# Changes to a minibinder for phosphoenolpyruvate synthase

A tyrosine projects from a helix of phosphoenolpyruvate synthase from Actinomycetes, with an isoleucine and a valine beside it and an arginine one turn away in each direction. This helix and the nearby loops form the target site, which a 63-residue minibinder meets with two helices of its own.

Target sequence: MSDNAFVVRDVQQPGFVTTEAAYREFVRAARLRPLIATQLRRLREGADLVAVGAAIRTAYFDAQMPAEIAAALEEASAGLGEPDAELVVGSVVPGDQLDEFLTGPHQIFVGVSGQRALQAAVKRCWGSLFNDRAIIYREVRDIDHLTVDLAVRIEPMATTTTDRAAEADLQDASVG

Starting binder: RKIEIELPGKPFKVDVSDPEDIQRTFELLYSVLRESGYTNREAFKILREVLEYIDDEEFRFIR

The predicted pose of the binder on its target:
Amino acid sequence: MSDNAFVVRDVQQPGFVTTEAAYREFVRAARLRPLIATQLRRLREGADLVAVGAAIRTAYFDAQMPAEIAAALEEASAGLGEPDAELVVGSVVPGDQLDEFLTGPHQIFVGVSGQRALQAAVKRCWGSLFNDRAIIYREVRDIDHLTVDLAVRIEPMATTTTDRAAEADLQDASVG
Amino acid sequence: RKIEIELPGKPFKVDVSDPEDIQRTFELLYSVLRESGYTNREAFKILREVLEYIDDEEFRFIR
Repeated sequence: MSDNAFVVRDVQQPGFVTTEAAYREFVRAARLRPLIATQLRRLREGADLVAVGAAIRTAYFDAQMPAEIAAALEEASAGLGEPDAELVVGSVVPGDQLDEFLTGPHQIFVGVSGQRALQAAVKRCWGSLFNDRAIIYREVRDIDHLTVDLAVRIEPMATTTTDRAAEADLQDASVG
Repeated sequence: RKIEIELPGKPFKVDVSDPEDIQRTFELLYSVLRESGYTNREAFKILREVLEYIDDEEFRFIR
């Protein structure tokens, strides 16, 4: 029995979303909290915001995806199409975190194919929590940077010519 | 739901119902304050005062 606490499949649309637990586990396993705290202390001591943000985002990208999360991503993405099917990967603000939606501009990666690229895109989305705009706003709002999280949506890339041809054949059967 | 926020220089318009517009405005204001010589601490303090103003307008507008 798979206890997949890291992804939730959307029953209304193709795709799935990573959970808060996935983000929190990534941060824990990569030991990002002390690094983030160090960089934010440097910021308050006068360090350059661009350098601080870049250091944090680089740590997100360079960190290894935990095996359990990688397995959850692989399992969920296998249900979306062929192993090399192209995916769209984007950051998503959970509906119940409107005030915590101070994550900066949404990050969207198109044409993502294969597990390595999928994991990289997910990490870049998580790292966007520390885009300059997001850091500034959380500092202004006095929000603890270590209490926010981010969901990532993964979905199949839209339409091919073959898929459109198949859909046109089905439309001949419609009444209407 | 736009308000105008006046700082030294040109006024800024902010759509208080749009979190992305608020974030973009604060990033711009931060840059202006840093270019004017304010430290990070001073810039964030000034932006907190702007935020308090925005929060008051947001409450009035939401009603």

All structures and binding effects here are computed predictions, and none comes from experiment.

On the binder's first helix, Ile22, Gln23 and Phe26 surround that tyrosine, Tyr137, while Glu27 pairs with target Arg133. On the second, Phe44, Leu47 and Leu51 line a patch that includes target Leu43, Ile136 and Val140. Each trial alters the best design so far, called the parent, and is compared with it. The changes are always in the binder.

## Trial 1: Alanine in place of Glu27, lysine in place of Phe44

The variant scores below the parent. It gives up Glu27's salt bridge to target Arg133 and puts a charge where Phe44 lies against target Leu43, Ile136 and Glu139. Either could be costly, but the new complex is too uncertain to show which.

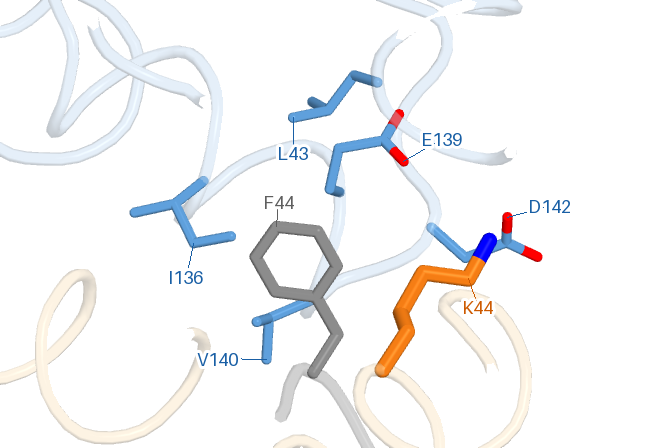
Lysine in place of Phe44 near target Leu43, Ile136 and Glu139, with the old side chain gray, the new one orange and target residues blue. These views use one predicted model apiece and draw its polar contacts as dashes; the discussion ignores those that don't recur across predictions.

## Trial 2: Aspartate in place of Glu20, glutamate in place of Arg24

Predicted binding is essentially unchanged, and the parent stays. Residue 20 only grazes the target in either form. Glu24 rests on target Arg133 as Arg24 does, and removing this pairing of positive charges brings no evident benefit.

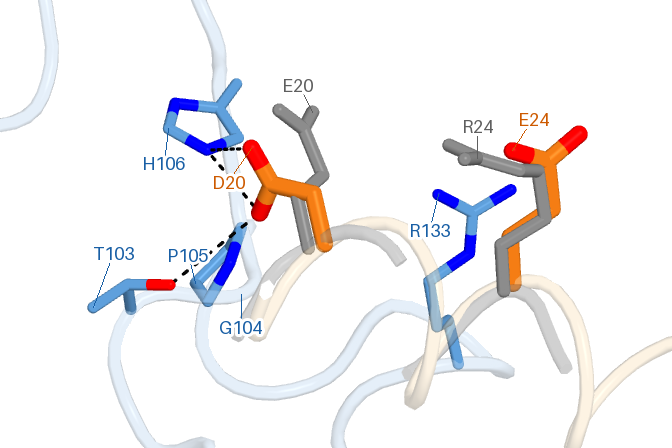
Aspartate in place of Glu20 and glutamate in place of Arg24, near target Pro105, His106 and Arg133.

## Trial 3: Arginine in place of Phe26, phenylalanine in place of Leu47

This pair ranks worse. Both original residues touch target Val140, and Phe26 also meets Tyr137. The variant cannot be placed reliably, though a charge or a bulkier ring may fit poorly on this largely nonpolar surface.

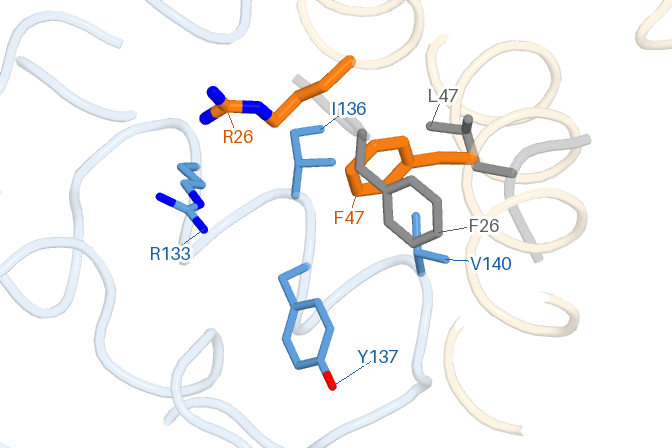
Arginine in place of Phe26 and phenylalanine in place of Leu47, beside target Tyr137 and Val140.

## Trial 4: Threonine in place of Tyr30, tyrosine in place of Leu51

The result is inferior by the score. In the parent, Tyr30 covers target Leu49 and Ile136, and Leu51 meets target Val140 and Arg141. Threonine may be too short and tyrosine too large, but the new contacts are unresolved.

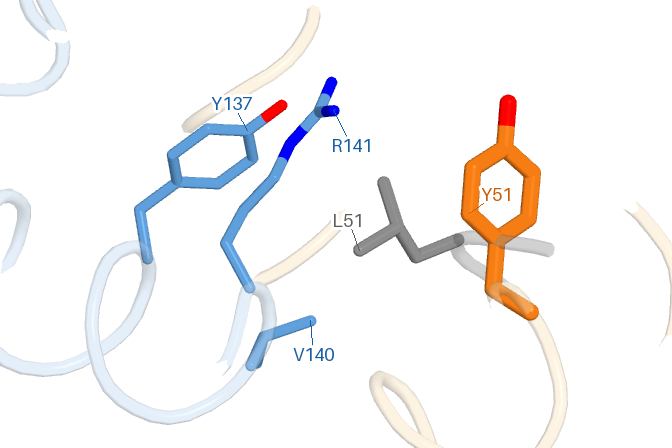
Tyrosine in place of Leu51 near target Val140 and Arg141, with the variant laid onto the parent's pose.

## Trial 5: Tyrosine in place of Ile22, histidine in place of Phe44

Predicted binding is reduced, and no dependable arrangement emerges. The parent sets Ile22 against target Tyr137 and Phe44 against target Leu43 and Ile136. Both replacements add polar atoms, which may suit those contacts less well.

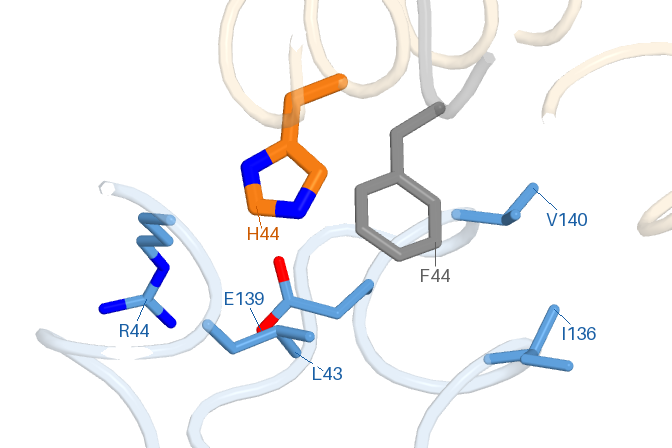
Histidine in place of Phe44 near target Leu43 and Ile136, with the variant superimposed on the parent's pose.

## Trial 6: Leucine in place of Gln23, methionine in place of Leu47

This design ranks better and becomes the parent. Gln23's hydrogen bonds to the backbone of target Phe101 and Gly104 give way to leucine packing against both residues and Pro105, while contact with target Arg133 and Tyr137 persists. Met47 stays on target Val140.

Elsewhere, binder Glu20 gains a salt bridge to target Arg133, and binder Arg41 a hydrogen bond to the backbone of target Arg44. Nonpolar packing between the target's loop and helix plausibly repays the lost bonds, although neither change is tested alone.

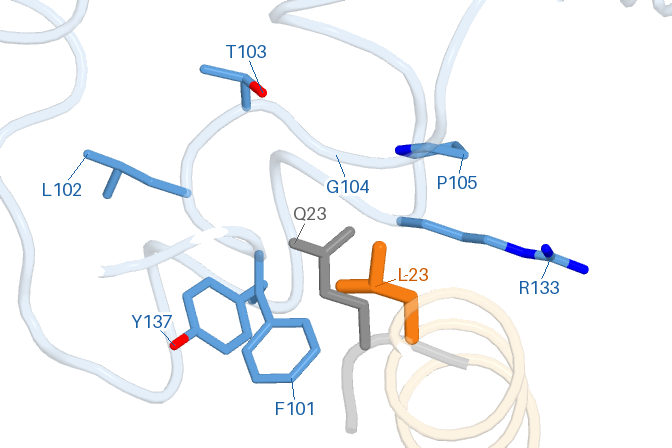
Leucine in place of Gln23, among target Phe101, Gly104, Pro105, Arg133 and Tyr137.

## Trial 7: Leucine in place of Phe26, leucine in place of Met47

Predicted binding is improved, and both changes are carried forward, restoring the original residue at 47. Leu47 keeps the contact with target Val140, but Leu26 only brushes target Ile136 and Tyr137, where Phe26 sits against the tyrosine. Binder Leu23 also loses target Pro105, and Arg41's hydrogen bond disappears. These contacts do not explain the gain.

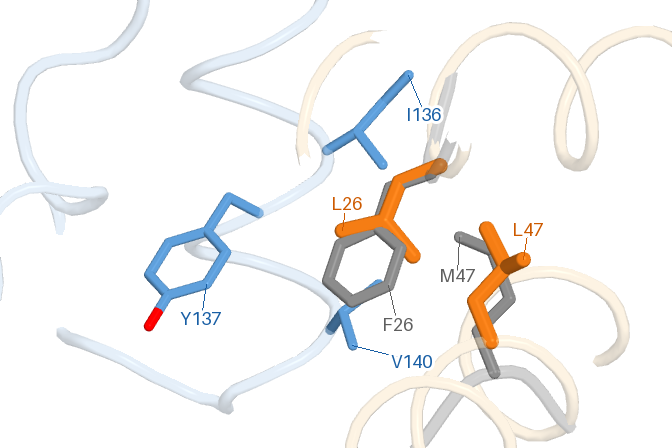
Leucines in place of Phe26 and Met47, beside target Ile136, Tyr137 and Val140.

## Trial 8: Tyrosine in place of Phe44, serine in place of Leu47

The variant scores far below the parent. Hydroxyl groups arrive where hydrocarbon side chains cover target Leu43, Ile136 and Val140, and serine also removes bulk. Burying unpaired hydroxyls is generally costly, but without a trustworthy model this remains an inference.

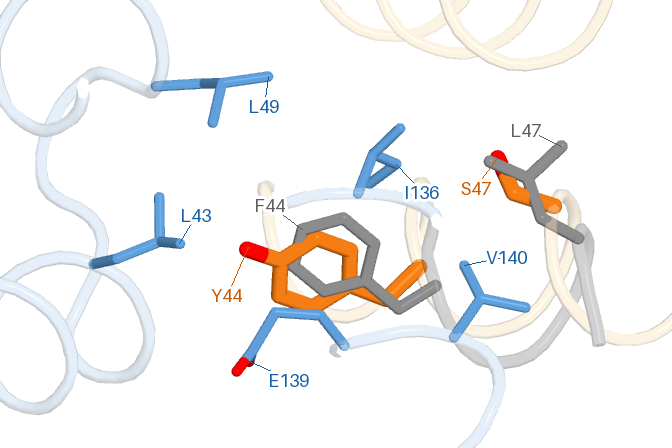
Tyrosine in place of Phe44 and serine in place of Leu47, facing target Leu43, Ile136 and Val140.

## Trial 9: Proline in place of Arg24, methionine in place of Glu27

The design ranks worse. Pro24 still touches target Arg133, but Met27 lies against target Leu49 and Asp132, abandoning Glu27's salt bridge to Arg133 and its contact with Ile136. Binder Pro19 also leaves target Phe101. The missing charge pair could be responsible, as could a proline straining the helix.

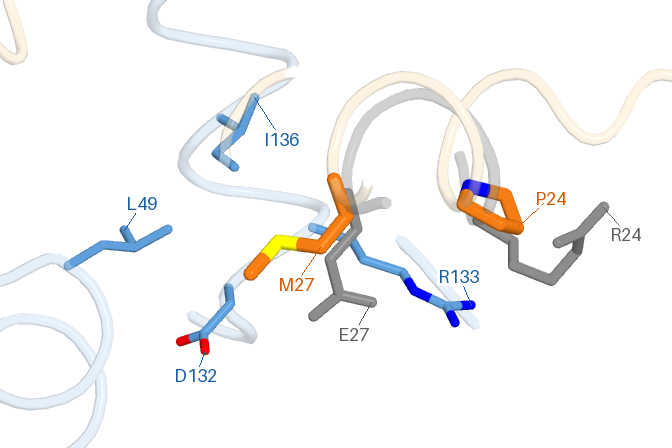
Proline in place of Arg24 and methionine in place of Glu27, near target Leu49, Asp132 and Arg133.

## Trial 10: Tryptophan in place of Leu47, phenylalanine in place of Leu51

Predicted binding is greatly reduced. The parent's two leucines share target Val140, with Leu51 also reaching Tyr137 and Arg141. Larger, rigid rings may hold the helices apart, although the variant's position is uncertain.

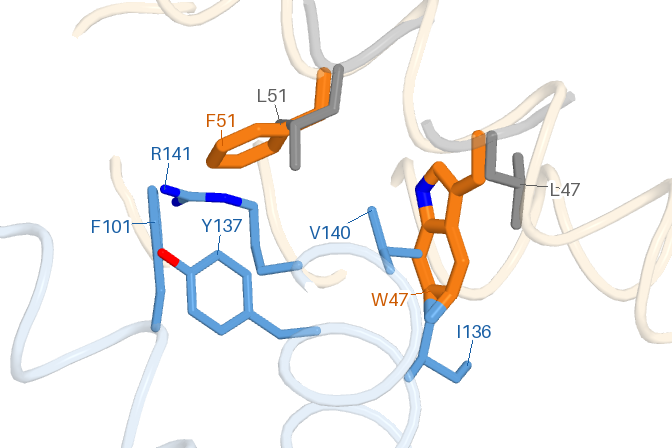
Tryptophan in place of Leu47 and phenylalanine in place of Leu51, near target Tyr137, Val140 and Arg141.

## Trial 11: Glutamate in place of Leu23, arginine in place of Phe44

This combination is far inferior by the score and yields no credible complex. Leu23 ordinarily meets target Gly104 and Tyr137, and Phe44 meets target Leu43 and Ile136. Charged groups there would probably have to shed water with too little in return.

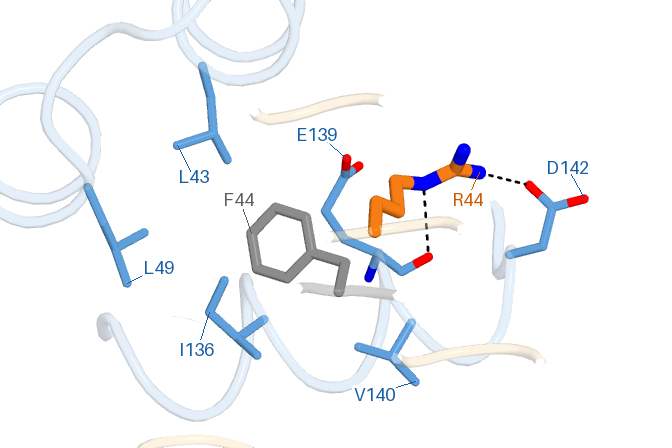
Arginine in place of Phe44, near target Leu43, Ile136 and Glu139.

## Trial 12: Histidine in place of Ile22, glycine in place of Leu23

The variant ranks much worse. Ile22's contact with target Phe101 goes, and histidine finds no lasting substitute. Glycine loses Leu23's packing with target Gly104 and Tyr137 and merely skims Arg133. Lost nonpolar contact is a likely cause, perhaps compounded by glycine loosening the helix.

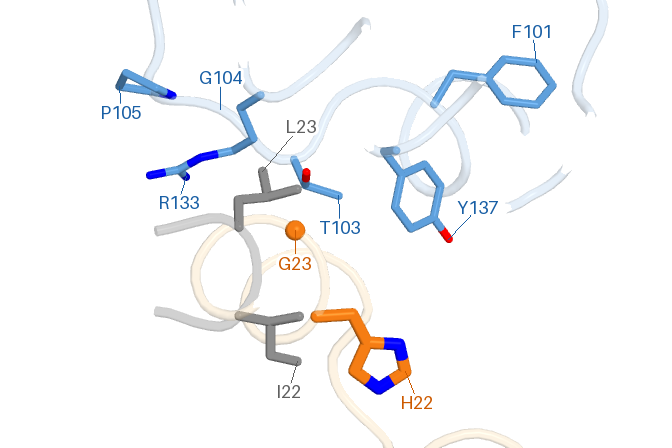
Histidine in place of Ile22 and glycine in place of Leu23, near target Phe101, Gly104 and Tyr137.

## Trial 13: Phenylalanine in place of Pro19, tryptophan in place of Glu20

The design scores about level with the parent and is not kept. Neither ring settles on the target, and Pro19's contact with target Phe101 is lost. New packing by Leu23 against target Pro105 and by Leu26 against target Tyr137 may compensate, though binder Arg24 also nears the like charge of target Arg133.

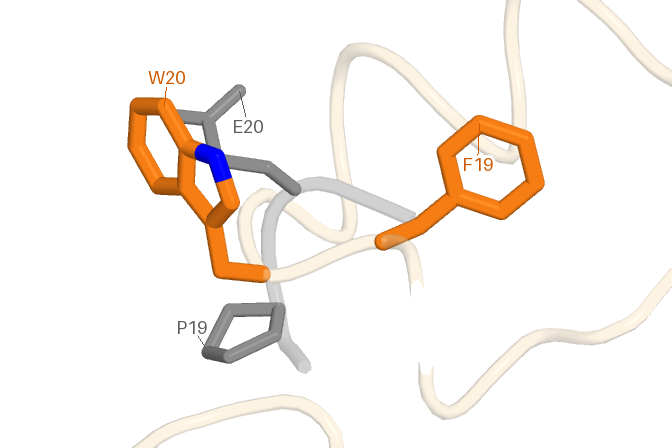
Phenylalanine in place of Pro19 and tryptophan in place of Glu20, with the parent laid onto the new pose and no target residue close enough to draw.

## Trial 14: Leucine in place of Tyr30, methionine in place of Leu47

Predicted binding is reduced. Leu30 retains target Ile136 but not target Leu49, and binder Phe44 slips off Ile136. Met47 still meets target Val140. The shorter reach at 30 may matter, but methionine could share the blame.

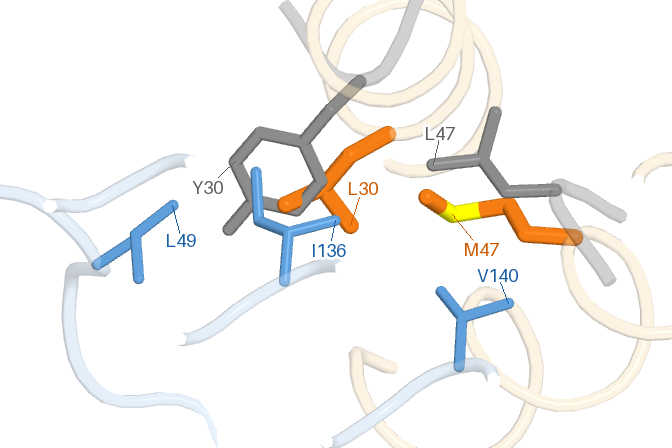
Leucine in place of Tyr30 and methionine in place of Leu47, beside target Leu49, Ile136 and Val140.

## Trial 15: Tyrosine in place of Pro19, phenylalanine in place of Asn40

This variant scores far below the parent, and its placement is unclear. Asn40 hydrogen-bonds to the backbone of target Leu43 and Ala47, which a phenyl ring cannot do. Since trial 13 tolerates a ring at 19 and the loss of Pro19's contact with target Phe101, suspicion falls more on position 40.

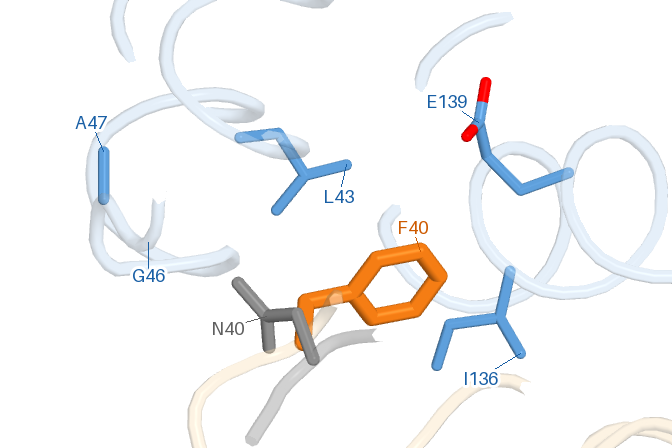
Phenylalanine in place of Asn40, near target Leu43, Gly46 and Ala47.

## Trial 16: Leucine in place of Asp55, histidine in place of Glu58

The design is far superior by the score and becomes the parent. Asp55's salt bridge to target Arg141 is exchanged for leucine packing against target Phe101. Whereas Glu58 has no stable partner on the target, His58 also meets Phe101 and hydrogen-bonds to target Glu100.

Binder Leu23 regains target Pro105 and Leu26 settles against target Ile136 and Tyr137, while Phe44 loses Ile136. Enclosing the target's phenyl ring may explain the gain, as may removing two negative charges near Glu100. The two changes cannot be credited separately.

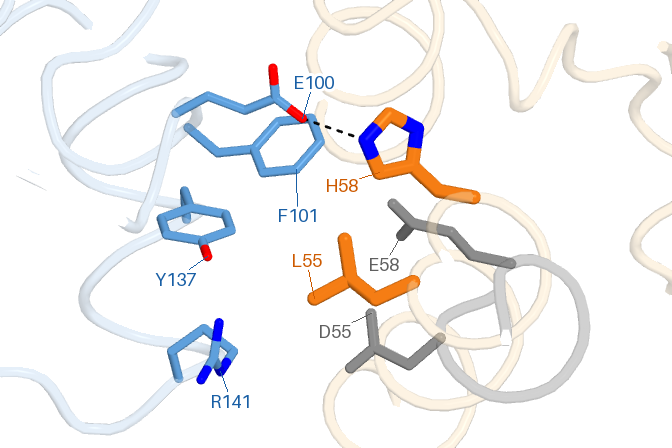
Leucine in place of Asp55 and histidine in place of Glu58, near target Glu100, Phe101 and Arg141.

## Trial 17: Glycine in place of Arg1, lysine in place of Arg48

Predicted binding is about the same, so the parent stands. Neither residue at position 1 engages the target. Arg48 bonds to the backbone of target Val140 and pairs with Asp142, whereas lysine only grazes Val140, suggesting that those polar links add little.

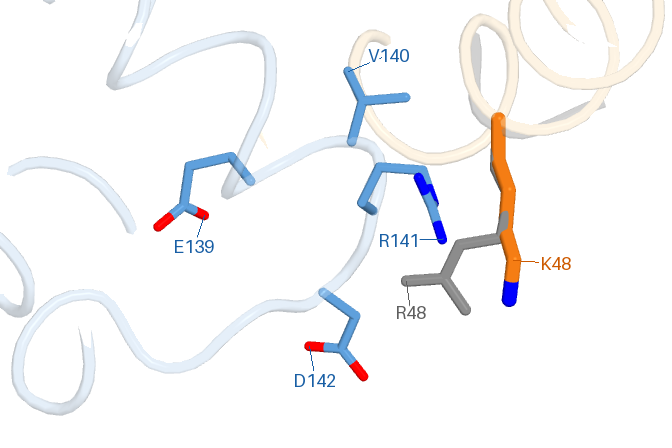
Lysine in place of Arg48, beside target Val140 and Asp142.

## Trial 18: Aspartate in place of Glu20, glutamine in place of Arg41

The variant ranks alongside the parent and is not adopted. Asp20 has less contact with target Pro105 than Glu20 does, while Gln41 rests more fully on target Arg44 than Arg41 does. These shifts may be unimportant or may cancel.

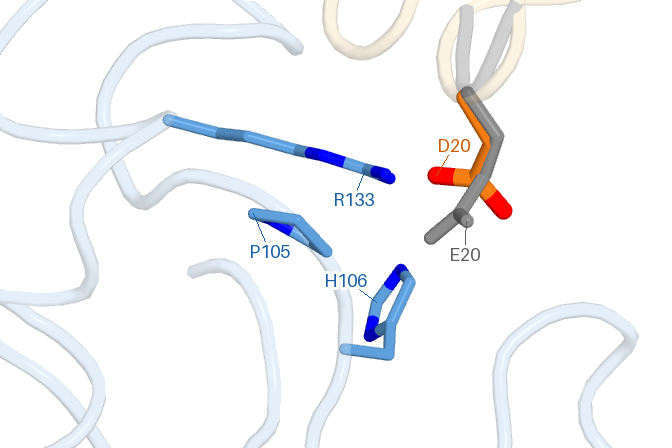
Aspartate in place of Glu20, near target Pro105 and Arg133.

## The resulting design

The best design comes from trial 16 and ranks far better than the start. It carries leucine in place of Gln23, Phe26 and Asp55, and histidine in place of Glu58. Its interface is predicted with confidence.

Final binder: RKIEIELPGKPFKVDVSDPEDILRTLELLYSVLRESGYTNREAFKILREVLEYILDEHFRFIR

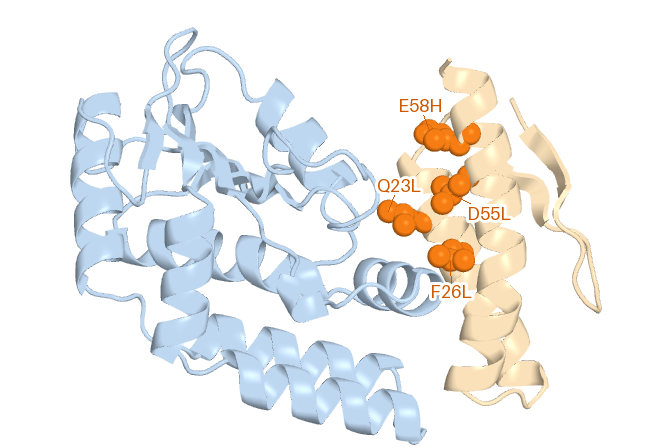
The final complex, with the target pale blue, the binder pale orange and side chains that differ from the start as orange spheres.

## What the target asks of a binder

The predictions favor moderately sized nonpolar side chains along target Ile136, Tyr137 and Val140, here the leucines at binder positions 23, 26, 47 and 51. They also favor surrounding target Phe101 with binder Ile22, Leu23, Leu55 and His58, the histidine adding a hydrogen bond to target Glu100. At the other end, the rings of binder Tyr30 and Phe44 cover target Leu49 and Leu43.

Among polar contacts, the predictions favor keeping binder Glu27 paired with target Arg133 and binder Asn40 bonded to the target backbone. Positions 20, 41 and 48 appear more forgiving. They disfavor charged or more polar residues at 44, aromatic rings at 47 and 51, serine at 47, glycine or glutamate at 23, and shorter side chains at 30. Because every trial combines two changes, each preference for a single position remains an inference.